The target was a bacterial TIGR04076 family protein, or possibly one domain of it: MDIVVTVKEIRGHCPTHKVGDSFTLKAGYQLVSDIPVCMHGLAALMPFYNALCVSEPAHWGLDGKKDKSKAYIQCPDPFDCTGGGTVIFEISKQ

The starting binder was a nanobody of 112 residues: EVQLVESGGGLVQAGGSLRLSCVASGITEPIDTEAWYRQPPGNERDWVATIDDDRTYYADSVKGRFTVSRDNAKNTLYLQMNSLEPEDTATYYCWDTDNSIWGQGTLVTVSS

In silico complex, binder last:
Amino acid sequence: MDIVVTVKEIRGHCPTHKVGDSFTLKAGYQLVSDIPVCMHGLAALMPFYNALCVSEPAHWGLDGKKDKSKAYIQCPDPFDCTGGGTVIFEISKQ
Amino acid sequence: EVQLVESGGGLVQAGGSLRLSCVASGITEPIDTEAWYRQPPGNERDWVATIDDDRTYYADSVKGRFTVSRDNAKNTLYLQMNSLEPEDTATYYCWDTDNSIWGQGTLVTVSS
């Protein structure tokens, strides 16, 4: 079971990511990416990516408002406080 | 099929104002999260503003000068741009976060 991570939204500026960027967390332990991946963004994904392989996003309170099969996690940068950039990751299973 | 069409771009003098519109068609549910991005000539696309329900968020460079709003009855997103500066020159795109769709863009040129 693979997890596909897509950058869905950015509020502010992210030095690493743009909307539409995508990378894969394969086999529960491999990061596969053709683009740079923000280490702080990756850290936000770490608590959930294996759990999302075996459970529905709603079990963790991360399900989408319009698509319950998708999960959403933000990077740790709270734009309103820092002036940097908040990246919203959309997470889907393959 | 969801489509977004921007309009209202043009040439304006520094200090002037413009109002951009983005009309959505082909939608089956009201759009929850919409945004404006802009691409200056020769540069990457940058975030400008987002509207999410009744909450609005702005890039620091436009805060206080730009206002994002929408009319859900008309499926139209607006960007009111005041006190325009030459650095605001860009192609402006609307982004439908719910459906992951870009508009085709409208060019804004601000001359000194």

The site centred on a target strand running from Thr6 to Arg11, where Lys8, Glu9 and Arg11 placed opposite charges close together. Around it lay the target's hydrophobic Val19, its loop residues Lys18, Lys65 and Lys66, and Phe79 and Asp80 on a helix. The nanobody met this surface with all three binding loops (CDRs) and part of its framework.

All structures and outcomes here were computed, and none was measured in an experiment. Each step was made on the running best, initially the starting design. Below, target residues are marked as such, and all others belong to the binder.

## Step 1: Tyr57→Gly + Asp98→Tyr

Tyr57 in CDR2 lay against target Arg11, and Asp98 in CDR3 formed a salt bridge with target Lys66. With both swaps engineered in, the target was predicted to find the binder an unchanged partner. Gly57 hardly reached the arginine, while Tyr98 rested on target Lys66 and Asp67, and Thr50 gained a hydrogen bond to target Glu9. Gains may have offset losses, and the pair was not kept.

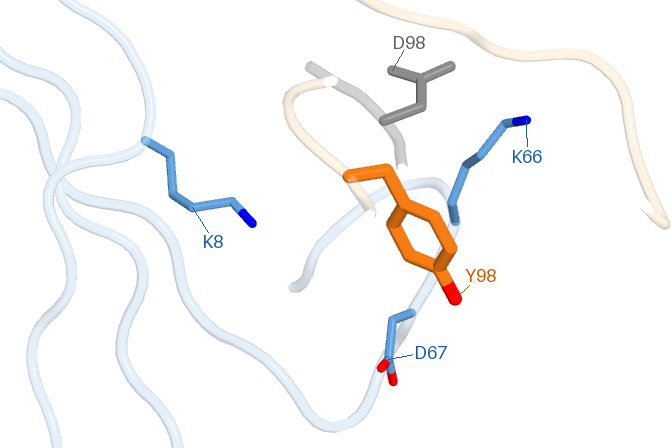
Asp98→Tyr beside target Lys8, Lys66 and Asp67, with the old side chain gray, the new one orange and target residues blue. In every panel, a dashed line is a polar contact in that particular model; only those that persist from model to model count as bonds in the text.

## Step 2: Thr33→Ser

Thr33 in CDR1 only grazed target Glu9. Adding this swap was expected to make binding no different. Serine was just as marginal, so the lost methyl group seemed unimportant in this setting, and the starting design stayed.

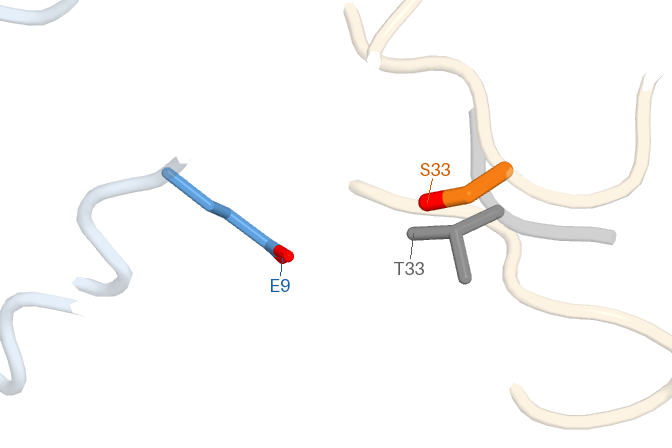
Thr33→Ser beside target Glu9.

## Step 3: Glu29→Asp

Glu29 in CDR1 made glancing contact with target Lys66. Relative to the running best, the variant was predicted to bind the same, and it was set aside. Aspartate kept both the charge and the faint contact, which probably left little to change.

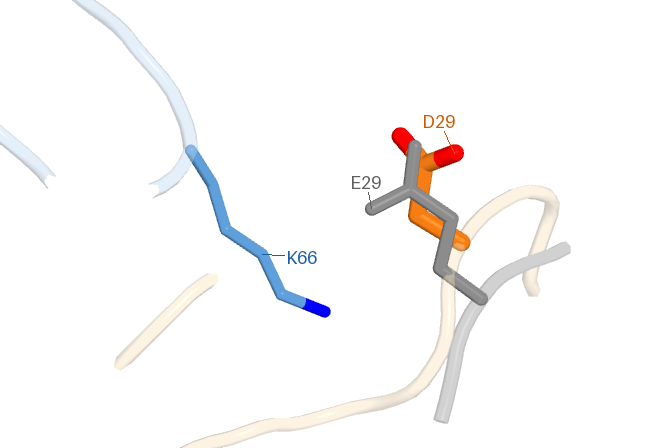
Glu29→Asp near target Lys66.

## Step 4: Thr33→Tyr + Thr50→Lys

Both threonines brushed target Glu9, and Thr50 in CDR2 also brushed target Arg11. In silico, the pair lowered affinity and was dropped. No reliable bound arrangement emerged. Two larger side chains may have crowded the strand, but neither could be blamed individually.

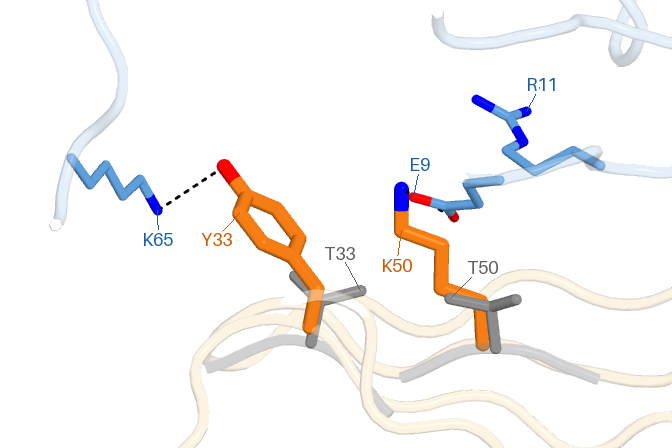
Thr33→Tyr + Thr50→Lys with target Glu9, Arg11 and Lys65.

## Step 5: Tyr57→Glu

The ring of Tyr57 leaned on target Arg11. After the swap, the modelled binder held on about as tightly as the running best, which stayed in place. Glu57 formed a salt bridge with the arginine but also approached target Asp80, so repulsion may have cancelled the attraction.

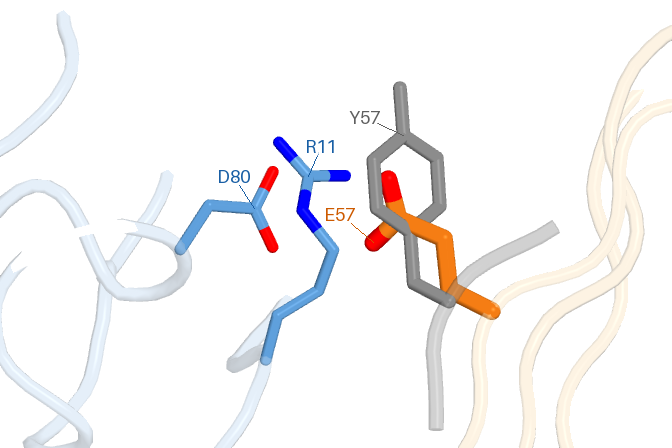
Tyr57→Glu with target Arg11 and Asp80.

## Step 6: Thr50→Trp

Thr50 sat just within reach of target Glu9 and Arg11. Following the swap, predicted binding was reduced, so threonine stayed. The complex could not be modelled with confidence, but together with step 4 the result suggested limited room at position 50.

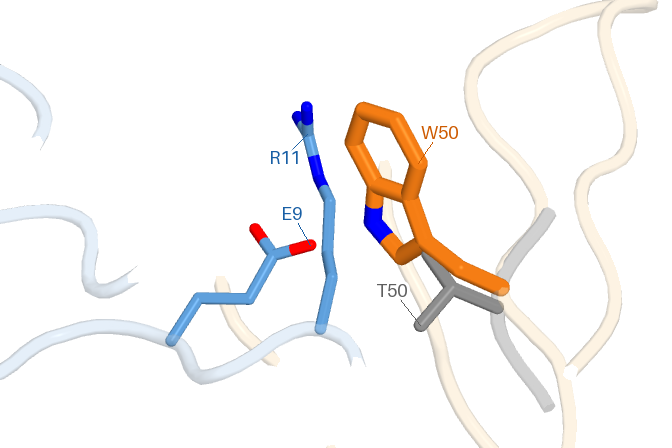
Thr50→Trp near target Glu9 and Arg11.

## Step 7: Pro30→Asp + Thr97→Ser

Pro30 in CDR1 made a backbone hydrogen bond to target Lys66. Thr97 in CDR3 made one to target Lys8 and also pressed against it. With these swaps built in, the target was expected to find the binder neither tighter nor looser. Both backbone bonds survived, plausibly because they needed no particular side chain. Ser97 added a hydrogen bond to target Glu9 without evident net benefit, and neither swap was kept.

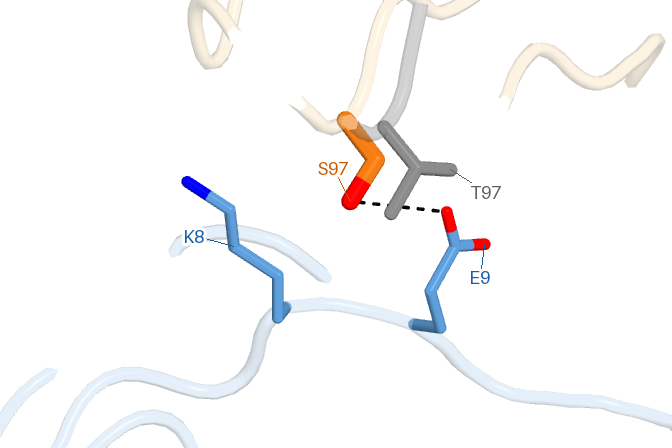
Thr97→Ser beside target Lys8 and Glu9.

## Step 8: Asp32→Leu + Thr97→Asp

Asp32 in CDR1 formed a salt bridge with target Lys65 and touched target Lys66, while Thr97 held target Lys8. Adding both swaps was predicted to weaken binding, and they were discarded. No dependable structure showed why. Losing the salt bridge or bringing an acid near target Glu9 could each have contributed.

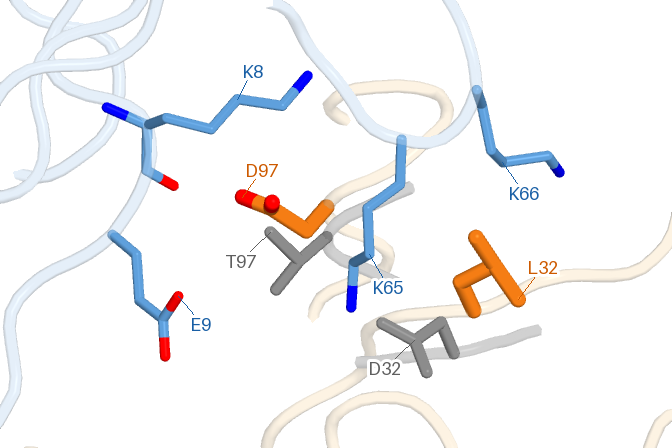
Asp32→Leu + Thr97→Asp with target Lys8, Glu9, Lys65 and Lys66.

## Step 9: Tyr57→Pro

Tyr57 still rested on target Arg11. Relative to the running best, the proline variant was computed to bind about the same, and it was not adopted. Pro57 kept contact with the arginine. Thr50 gained a hydrogen bond to target Glu9 while Asp52 lost its salt bridge to target Lys65, perhaps an even trade.

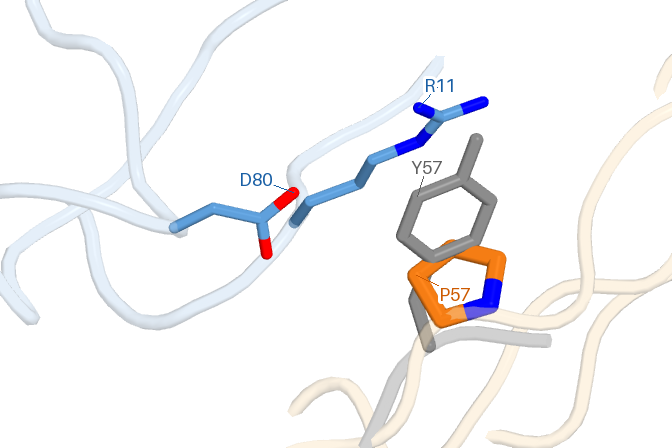
Tyr57→Pro near target Arg11 and Asp80.

## Step 10: Tyr57→Trp + Thr97→Gly

Tyr57 met the strand at target Arg11, and Thr97 met it at target Lys8. In silico, the pair raised affinity and became the running best.

Trp57 lay against the arginine and hydrogen-bonded to target Asp80, as its broad ring and NH group allowed. Gly97 nearly let go of target Lys8, and Ser100 lost its bond to that lysine. In exchange, Thr33 and Thr50 settled onto target Glu9, and Glu29 onto target Lys66. The binder appeared to have reseated itself, though this step could not divide the credit between the swaps.

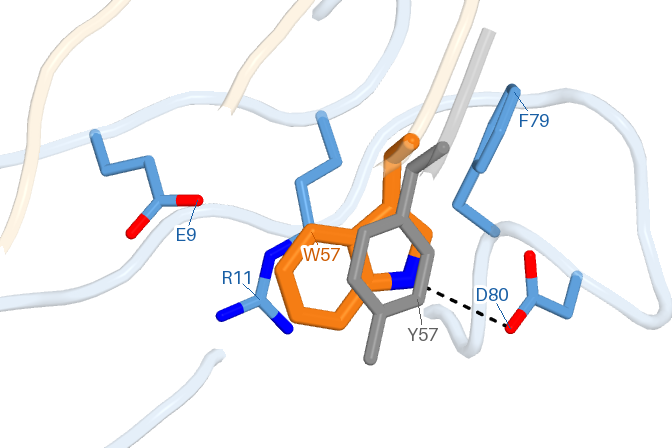
Tyr57→Trp with target Glu9, Arg11, Phe79 and Asp80.

## Step 11: Asp53→Ser + Asp98→Ser

Asp53 in CDR2 skimmed target Lys65, while Asp98 now formed salt bridges with target Lys8 and Lys66. After the swaps, the binder was predicted to hold on far more loosely than the running best, and both aspartates stayed. The variant's placement was uncertain, but removing two negative charges facing lysines probably cost electrostatic attraction.

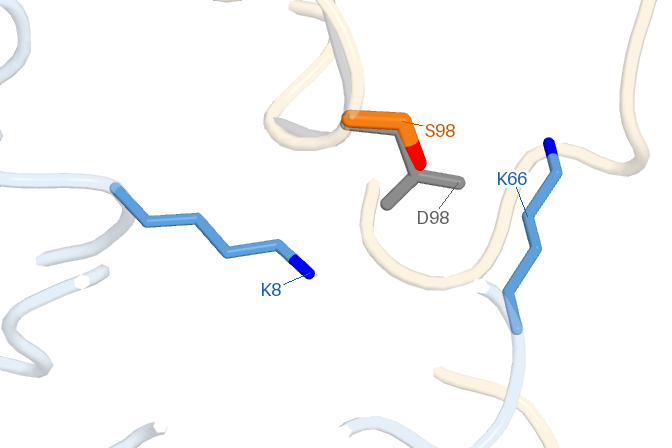
Asp98→Ser, laid onto the earlier design's pose, with target Lys8 and Lys66.

## Step 12: Trp57→Asp

Trp57 touched target Arg11 and hydrogen-bonded to target Asp80. Following the swap, computed binding was reduced, so tryptophan remained. Like glutamate in step 5, Asp57 paired with the arginine but sat near the like charge of target Asp80. Thr33 and Thr50 also slipped off target Glu9. An acid could apparently match tyrosine in the starting design but could not replace tryptophan in this one.

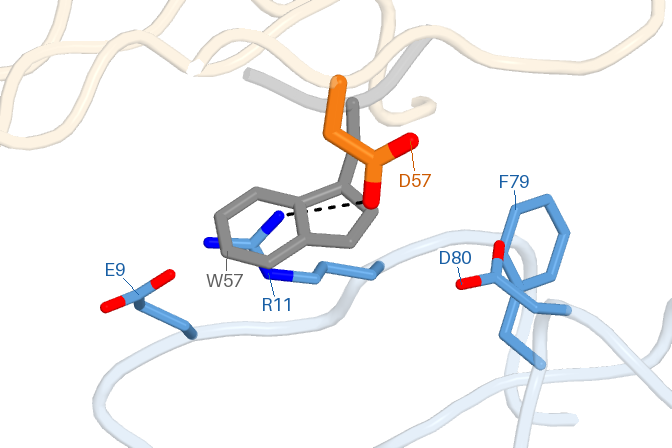
Trp57→Asp with target Glu9, Arg11, Phe79 and Asp80.

## Step 13: Asp53→Ser

Asp53 had only faint contact with target Lys65. With this swap alone engineered in, the target was predicted to find the binder a looser partner, and it was rejected. Ser53 stayed peripheral, and Glu29 lost its hold on target Lys66. Charges act over a distance, which may explain why so light a contact mattered. The larger loss in step 11 suggested that Asp98 also contributed in this design.

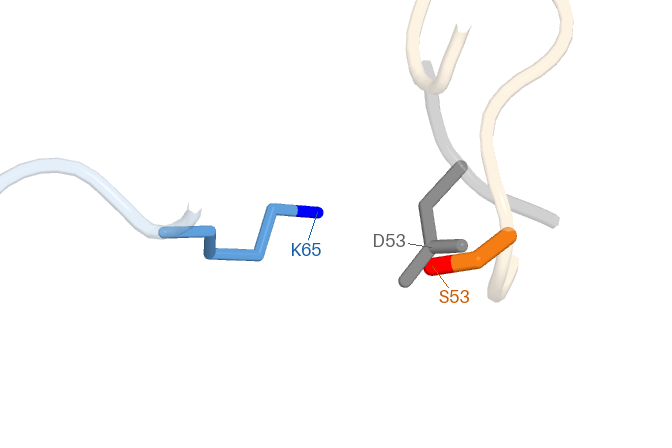
Asp53→Ser near target Lys65.

## Step 14: Gly97→Thr

Gly97 scarcely met target Lys8. Adding threonine back was expected to make binding weaker, so glycine stayed. Thr97 and Ser100 regained their hydrogen bonds to that lysine, but Glu29, Thr33 and Thr50 lost the packing acquired in step 10. This reversal isolated a benefit of glycine, which probably let CDR1 and CDR2 sit closer to the target.

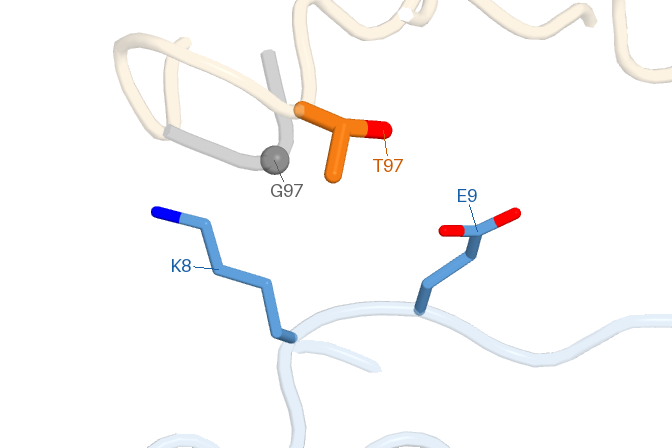
Gly97→Thr beside target Lys8 and Glu9.

## Step 15: Thr33→Ser

Thr33 by now pressed against target Lys8 and Glu9. Relative to the running best, the serine variant was predicted to bind better, and it was carried forward. Ser33 hydrogen-bonded to target Glu9 and Trp57 reached target Phe79, although Asp52 lost its salt bridge to target Lys65. The same swap had been neutral in step 2, so the hydroxyl probably became useful only once the loop had moved closer.

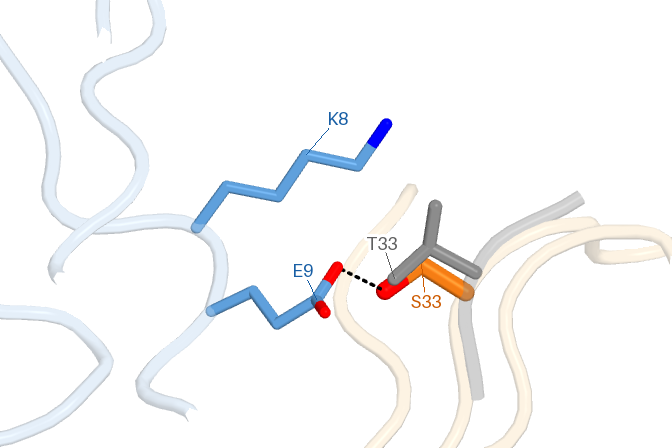
Thr33→Ser with target Lys8 and Glu9.

## Step 16: Thr50→Leu + Gly97→Asp

Thr50 rested on target Glu9, and Gly97 grazed target Lys8. In silico, the pair lowered affinity greatly and was discarded. Leu50 touched target Glu9 and Arg11. Asp97 made a backbone bond to target Lys8 but put its charge beside target Glu9, and Asp98 lost its salt bridge to that lysine. Repulsion, extra bulk or both may have outweighed the contacts gained at target Lys65 and Lys66.

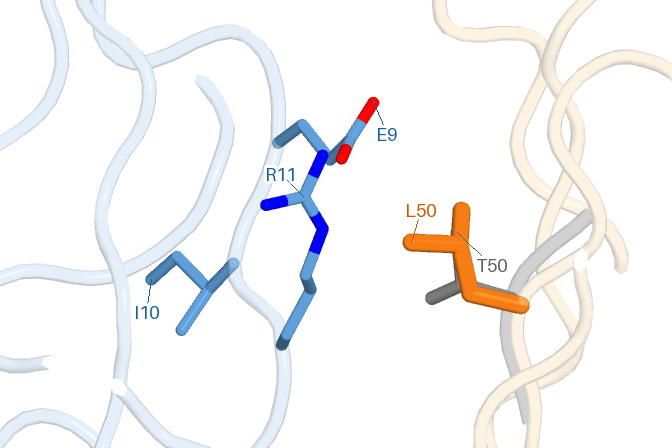
Thr50→Leu with target Glu9, Ile10 and Arg11.

## Step 17: Pro30→Trp

Pro30 still made its backbone hydrogen bond to target Lys66. After the swap, the modelled binder held on more loosely than the running best, so proline stayed. Trp30 found no lasting partner, Asp32 came away from target Lys66, and Thr50 from target Glu9. Ile31 and Asp52 engaged target Lys65 instead. The bulky ring may have displaced CDR1, whereas aspartate in step 7 had preserved the backbone bond.

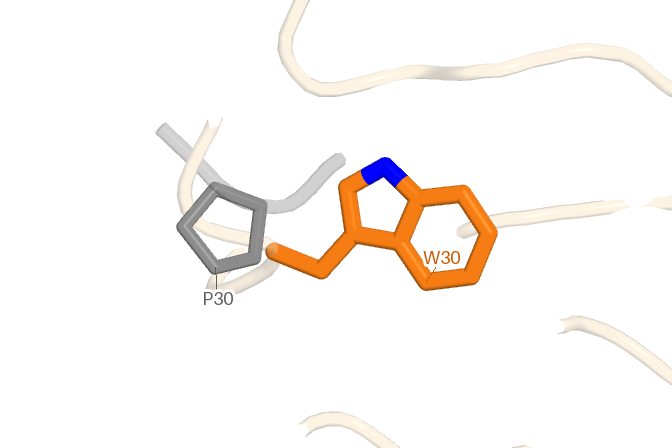
Pro30→Trp, with no target residue close enough to be drawn.

## Step 18: Trp57→Val + Trp95→Phe

Trp57 lay against target Arg11 and Phe79. Trp95 in CDR3 covered target Val19 and Gly20 and hydrogen-bonded to the backbone of target Lys8. Following the swaps, predicted binding was sharply reduced, and both tryptophans were retained. No trustworthy complex emerged. Both replacements were smaller and lacked a side-chain hydrogen bond donor, so either could have been responsible.

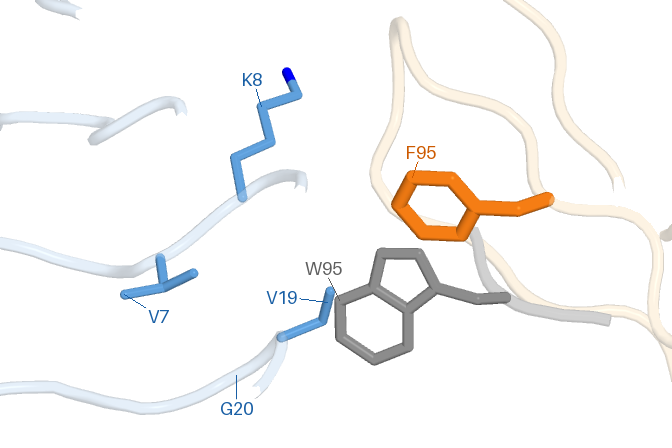
Trp95→Phe with target Val7, Lys8, Val19 and Gly20.

## Step 19: Glu29→Asp + Asp52→Asn

Glu29 leaned on target Lys66, while Asp52 in CDR2 sat against the like-charged target Glu9. With both swaps engineered in, the target was predicted to find the binder a tighter partner, and the pair was kept.

Asn52 hydrogen-bonded to target Glu9, while Asp29 only brushed the lysine. Thr50 gained a hydrogen bond to the backbone of target Ile10, and Arg55 a salt bridge with target Asp80. Replacing a repelling acid with a similarly shaped amide was the likeliest cause. However, Asp52→Asn was never tried alone, and the neutral result for Glu29→Asp came from an earlier design.

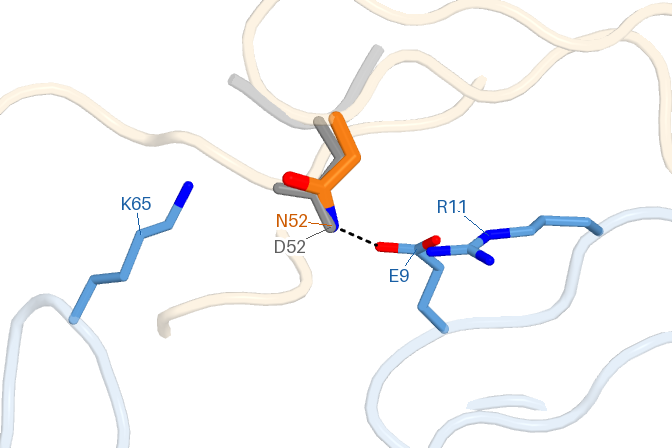
Asp52→Asn with target Glu9, Arg11 and Lys65.

## The overall best

The best design carried Glu29→Asp + Thr33→Ser + Asp52→Asn + Tyr57→Trp + Thr97→Gly. It was predicted to bind far better than the starting nanobody, with a confidently modelled interface.

Its sequence was: EVQLVESGGGLVQAGGSLRLSCVASGITDPIDSEAWYRQPPGNERDWVATINDDRTWYADSVKGRFTVSRDNAKNTLYLQMNSLEPEDTATYYCWDGDNSIWGQGTLVTVSS

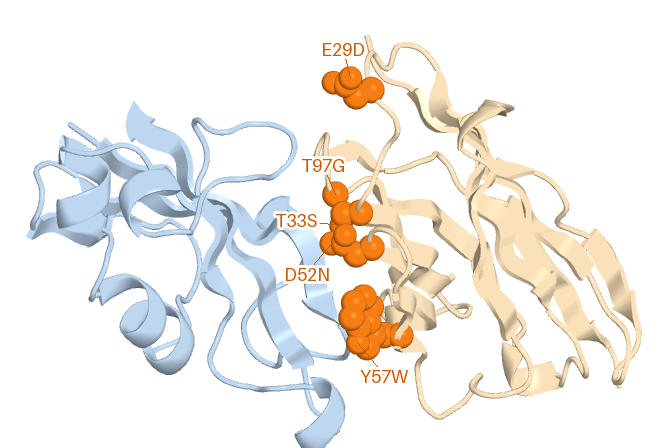
The whole final complex, with the target pale blue, the binder pale orange and side chains that differ from the start as orange spheres.

## What this target wanted

The predictions favored compact, neutral hydrogen bonders around target Glu9, namely Ser33, Thr50 and Asn52, with glycine at 97 apparently letting them approach. They favored broad aromatic rings on either side, with Trp57 at target Arg11, Phe79 and Asp80, and Trp95 at target Val19 and Gly20. Framework Tyr37, Trp47 and Trp102 supported those patches but were never varied. Facing target Lys8, Lys65 and Lys66, the predictions favored acids at 53 and 98, along with a CDR1 that kept the contacts of Pro30 and Asp32.

They disfavored bulk at 30 and 50, threonine in place of Gly97, and an acid in place of Trp57. Tyrosine at 33, leucine at 32, phenylalanine at 95 and aspartate at 97 also looked unpromising, though each was tried only in a pair. Overall, the predictions favored negative charge toward the target's lysines and neutral hydrogen bond donors where its own acids lay close.